A tyrosine on a helix was the only aromatic residue at the binding site on the target, the molybdopterin synthase sulfur carrier subunit from Thermotogae. A glutamate-rich stretch preceded it in the chain, and a stretch rich in asparagine and lysine followed.

Target sequence: MKIEVKFFATLRLYLGVASINLECEEPITVRELIEYLVNKFNDKKIKEYLLEDGKIRVGTMILINGKNIIHLDGLDTQIEEGIISIFPPAGGG

Starting antibody Fv: VH: QVQLVQSGAEVKKPGASVKVSCKASGYGAYKLFIHWVRQAPGQGLEWMGYIYPAAGETKYNEKFKGKATMTSDTSASTAYMELSSLRSDDTAVYYCARYSSDSLFSWGYWGQGTTVTVSS VL: DIVMTQSPSTLSASVGDRVTITCKASQSISIYLAWYQQKPGKAPKLLISDATTLQSGVPSRFSGSGSGTEFTLTISSLQPDDFATYFCQQLTGGGYTFGQGTKLEIK

The predicted pose of the binder on its target:
């Protein structure tokens, strides 16, 4: 299963990369993907950018092939092959 | 509730190879990074590399590239580390370790260690 | 590579003593430092995460402090069970480097 993870807005600027590719031998959830990203970049702030108290932070948007996970199973949504788009809470301060 | 259980001690001759296993149990135990650490007799701890078993992705400490090969078997929930072309200075205890679920910047789960002895 | 330097290498102390072990990083690692205890023939045991956070089940006589480049592990009143080797580890993106260890010997 091939997935591309795209980073947007302040998250893209913070990480310094627009996307990464991941080829999984088994399905993973959005929660597991976020944990993967934290380990991959060795950067706990990714989790803090996207989550609060183990839940999706207000203003965060995570899309699986254009579908927002809040309309699916949230962090427990199983990831499909394709594009995962991650938007942190809107900047603007 | 995560537990890492490693294979037993090995005695090898120079030039041989050895494959150490690390079986993970508990929910999600093998879906996170599994790190391998070496401790030579009377020495400190040395990071060797990791595997992300869900994707088979690896990263090696440059010192161990070509010496160590890390693999996984998802159906057995087991990570492996193979050492090739063994030398007497490969004698060490080898550990697998995993991040704690609540802290991704500390290793709360360790295997019991596997002693590999390479004697001429 | 981020080099972690522990001091002292060996420390002799008596039961009831306050013991301090230091760890210095060659560059800032923020708070991303762990402390481990290792007894002979056993795997390391995590004591402190994120420089100061005491792990569940670890006695409150253990505490961690520091940020940036200098970190301290303190045992406020040494107990016989605390005889062990202690390691710090940085967990930034710079190679997961351990300090060389501090052997704590009880007199």

Binder residues are marked HC (heavy chain) or LC (light chain), target residues have no prefix, and numbering is sequential along each chain. All structures and binding effects described here were predicted by computation, not measured.

In the starting design, that tyrosine, Y36, touched HC F33, HC Y52 and HC E57. Salt bridges joined HC K31 to E32, HC E57 to K40 and LC D50 to K44. Each trial altered the baseline, meaning the best design so far, and was compared with it.

The first trial, LC Y32F, left predicted binding about the same. The tyrosine in CDR-L1 had rested against K44, whereas phenylalanine also reached K47 and E48 in a shifted pose. Among other rearrangements, LC Y96 gained a hydrogen bond to N39 and LC D50 lost its salt bridge, so gains and losses may have cancelled.

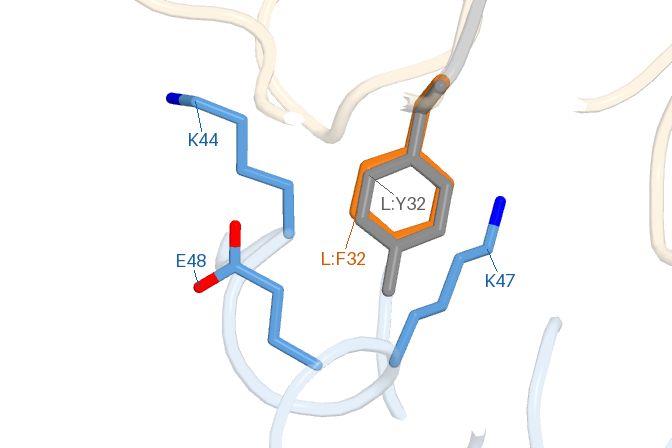
LC Y32F near K44, K47 and E48, with the old binder overlaid on the new pose, the old side chain gray, the new one orange and target residues blue. In every panel, a dashed line is a polar contact in that particular model; a bond that most other predictions lack is treated as absent in the text.

LC Y96S, in CDR-L3, had an essentially neutral predicted effect. The ring had lain against N42, while serine made no lasting target contact, and the backbone hydrogen bond from LC T92 to N42 disappeared. These contacts seemed dispensable, although new packing of HC L32 against E32 may have compensated.

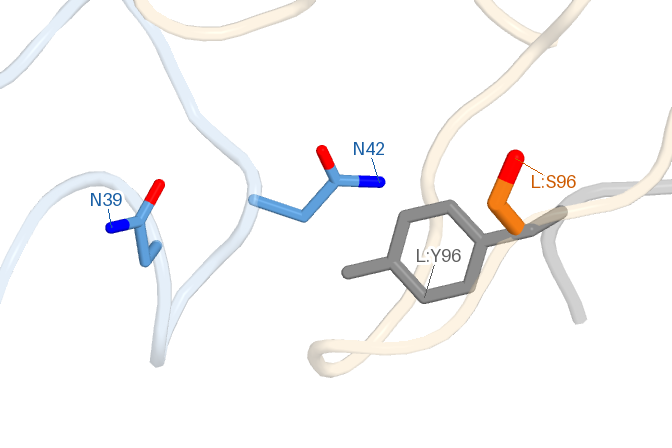
LC Y96S beside target N39 and N42.

With HC F33K, predicted binding was far weaker. The phenylalanine in CDR-H1 had packed against Y36 and N39, and the lysine variant could not be placed reliably. A flexible, charged chain was probably a poor substitute for a flat ring against this helix.

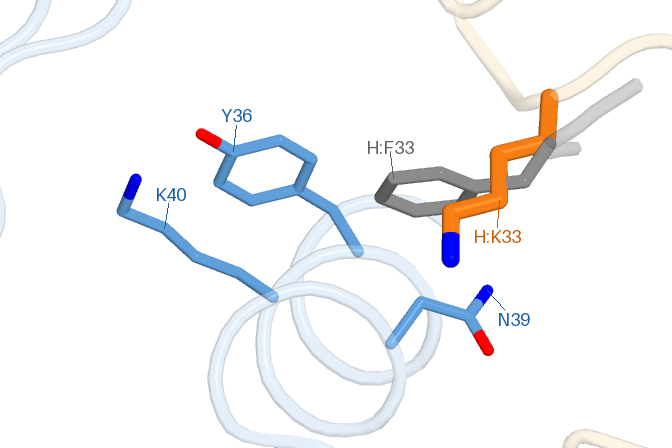
HC F33K with target Y36, N39 and K40.

HC F105H scored about level with the baseline. Histidine exchanged this CDR-H3 position's packing against N42, D43 and K44 for a hydrogen bond to K47, while HC Y52 gained contact with L22. The new interactions apparently made up for the old.

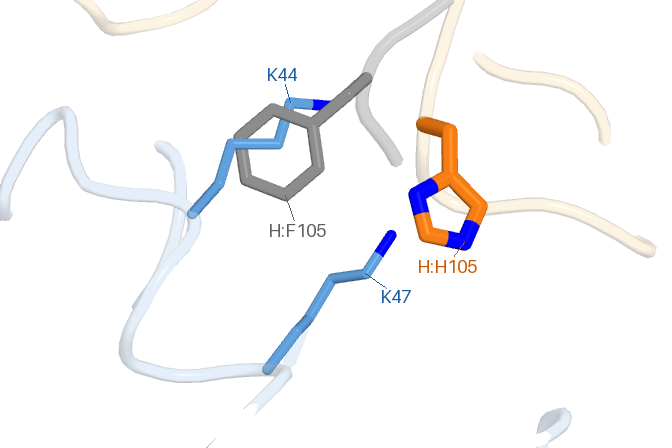
HC F105H near K44 and K47, with the old binder overlaid on the new pose.

LC Y32K was predicted to stabilize the complex and was carried forward. Where tyrosine had leaned on K44, lysine donated a hydrogen bond to the backbone of N42. Its long side chain could evidently reach a carbonyl oxygen, which may have outweighed the cost of placing a positive charge near a target lysine.

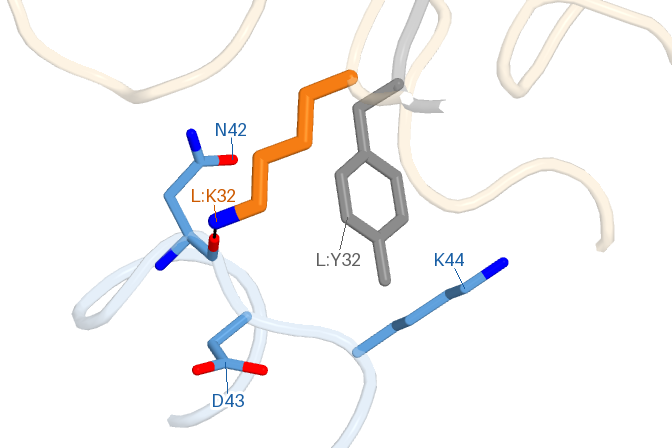
LC Y32K beside target N42, D43 and K44.

At the same position, LC K32H had a negative predicted effect. Histidine touched K44 and E48 but gave up the bond to N42. The pose shifted, breaking the salt bridges of HC K31 and LC D50 and the backbone hydrogen bond from LC L91 to N42. The shorter ring seemed unable to anchor the target loop as lysine had.

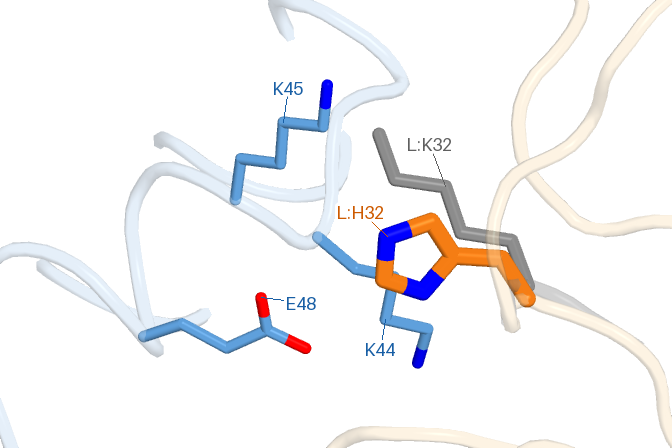
LC K32H near K44, K45 and E48, with the old binder overlaid on the new pose.

The HC K31Y variant was inferior by the score. In CDR-H1, lysine had paired with E32 and hydrogen-bonded to the backbone of P27. No dependable pose emerged with tyrosine, but removing a positive charge beside this acidic stretch was a plausible cause.

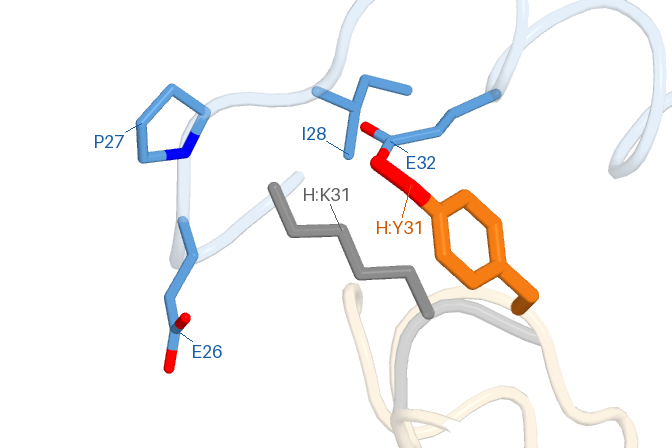
HC K31Y with target E26, P27, I28 and E32.

HC F33Y was predicted to destabilize the complex greatly. The change merely added a hydroxyl to the ring that lay against Y36 and N39, yet the binder's placement became uncertain. The site may have lacked room or a hydrogen-bond partner for that group.

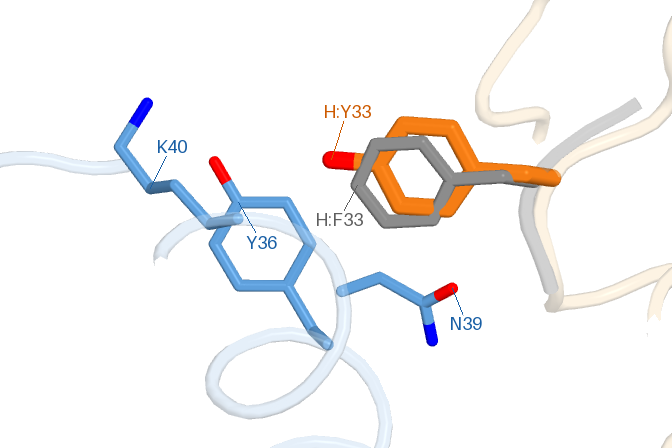
HC F33Y with target Y36, N39 and K40.

HC K31R made little difference to predicted binding, so lysine stayed. Arginine preserved the interactions with E32 and P27 and added a salt bridge to E26. Taken with the tyrosine variant, this suggested that positive charge mattered here, while a further ion pair added little.

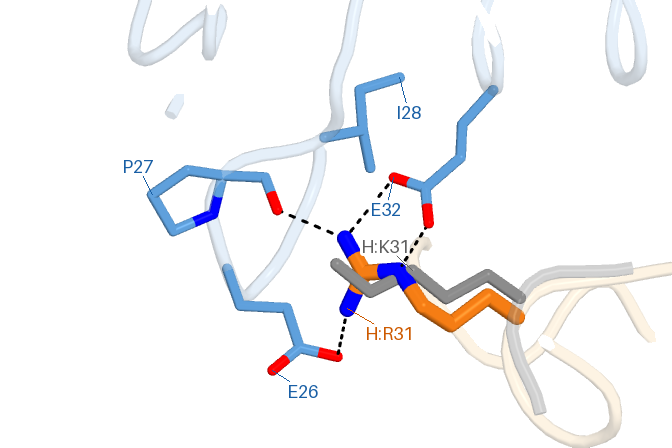
HC K31R with target E26, P27, I28 and E32.

The predicted effect of HC E57W was strongly negative. This CDR-H2 glutamate had packed against Y36, hydrogen-bonded to it and paired with K40, whereas the tryptophan variant had no reliable pose. A bulky, neutral indole presumably could not replace the carboxylate's polar interactions.

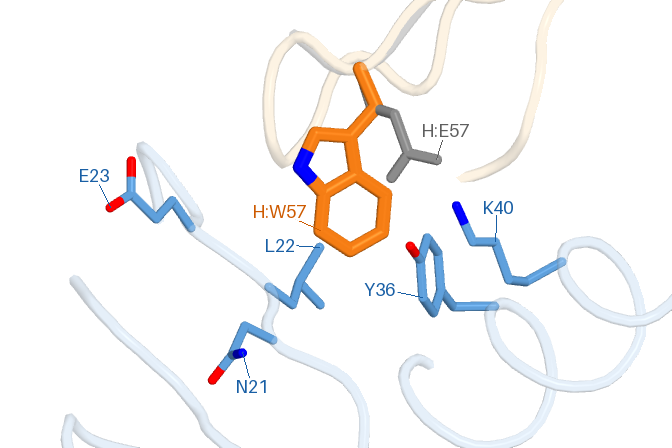
HC E57W near L22, Y36 and K40, with the variant overlaid on the earlier design's pose.

HC Y30N made predicted binding far stronger and entered the baseline. Tyrosine at this CDR-H1 position had only grazed E26, but asparagine formed a hydrogen bond with it. The compact amide probably placed a donor at a suitable distance from the acidic loop. The gain came despite loss of the backbone bond between LC T92 and N42.

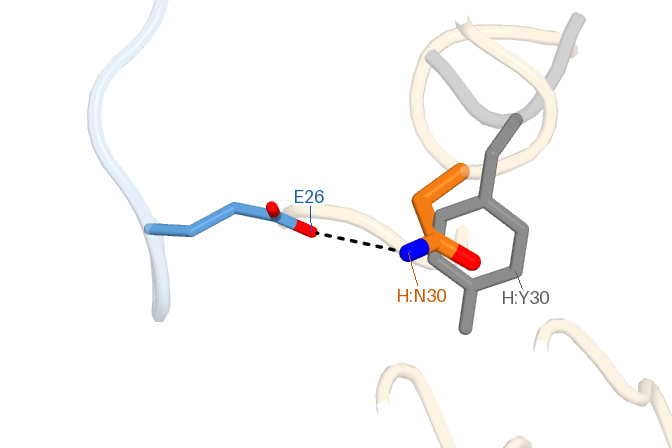
HC Y30N beside target E26.

HC F105L proved superior by the score and was also retained. Leucine kept the contacts that phenylalanine made with N42 and K44 in this baseline and reached V38 as well, while HC A55 came against L22. A branched aliphatic side chain may have fitted the valine's nonpolar surface better than a rigid ring.

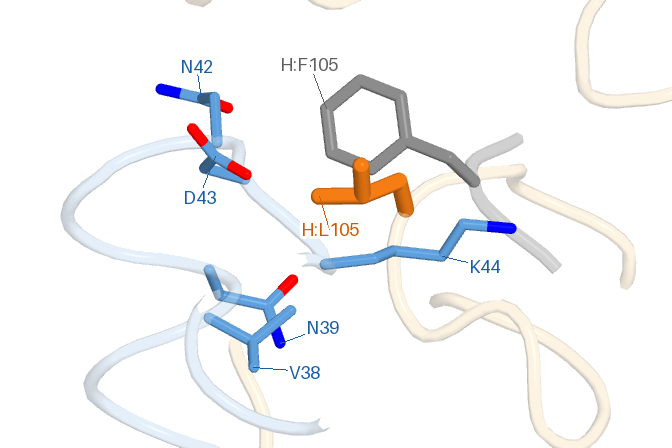
HC F105L among target V38, N42 and K44.

Restoring the original tyrosine with LC K32Y gave much weaker predicted binding. The ring lay against K44 and K47, and the hydrogen bond to the N42 backbone was lost. Elsewhere, HC Y99 gained contact with E35 and HC F33 parted from K40. As with histidine, ring packing appeared to be worth less than the lysine's bond.

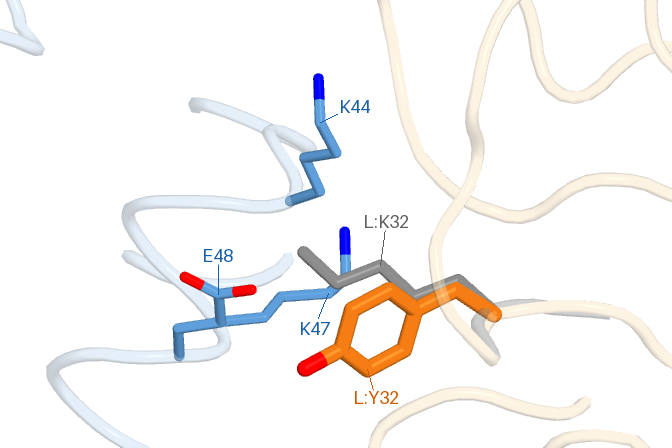
LC K32Y near K44, K47 and E48, with the old binder overlaid on the new pose.

HC Y52S had a large negative predicted effect. The CDR-H2 tyrosine had spanned L22 and Y36, whereas serine scarcely reached Y36. Its neighbours rearranged: HC A54 lost its backbone hydrogen bond with E25, HC A55 moved from L22 to Y36, and HC E57 no longer packed against Y36. The ring therefore seemed to support the whole loop's fit, which new contacts with E32 and E35 did not make good.

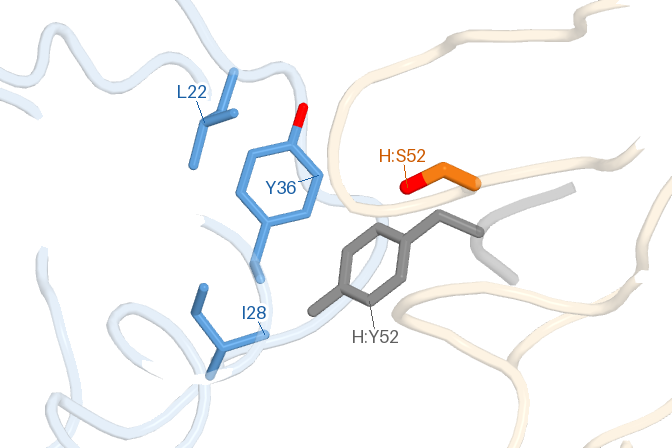
HC Y52S with target L22, I28 and Y36.

HC E57R was far inferior to the baseline by the score. Glutamate had engaged Y36 and K40, and with arginine the complex could not be modelled with confidence. Repulsion from K40 may have contributed, but the similar result with neutral tryptophan pointed to loss of the carboxylate, or added bulk, as the shared cause.

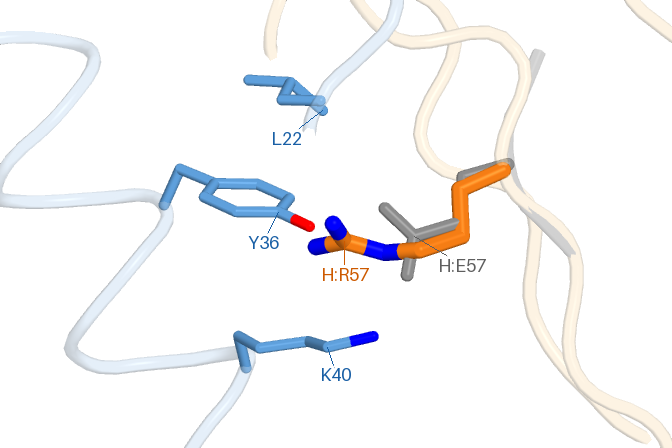
HC E57R near L22, Y36 and K40, with the variant overlaid on the earlier design's pose.

The best design of the series was HC Y30N + HC F105L + LC Y32K. Its interface was modelled with confidence, and its predicted binding was far stronger than that of the starting design.

Final sequences: VH: QVQLVQSGAEVKKPGASVKVSCKASGYGANKLFIHWVRQAPGQGLEWMGYIYPAAGETKYNEKFKGKATMTSDTSASTAYMELSSLRSDDTAVYYCARYSSDSLLSWGYWGQGTTVTVSS VL: DIVMTQSPSTLSASVGDRVTITCKASQSISIKLAWYQQKPGKAPKLLISDATTLQSGVPSRFSGSGSGTEFTLTISSLQPDDFATYFCQQLTGGGYTFGQGTKLEIK

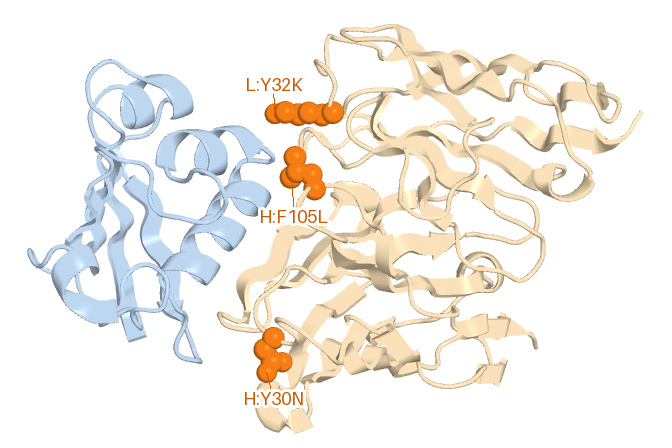
The final complex, with the target pale blue, the binder pale orange and HC N30, HC L105 and LC K32 as orange spheres.

Overall, the predictions favored an aromatic core around Y36, with phenylalanine at HC 33 and tyrosine at HC 52, completed by a glutamate at HC 57 that linked Y36 and K40. On the acidic side, they favored a compact hydrogen-bond donor at HC 30 for E26 and a positive charge, lysine or arginine, at HC 31 for E32. On the other side, the preferred residues were leucine at HC 105 against V38 and lysine at LC 32 reaching the N42 backbone, while LC 96 tolerated loss of its ring. The changes to avoid were added polarity at HC 33, truncation of HC 52, large non-acidic residues at HC 57, and rings in place of the polar side chains at HC 30, HC 31 and LC 32.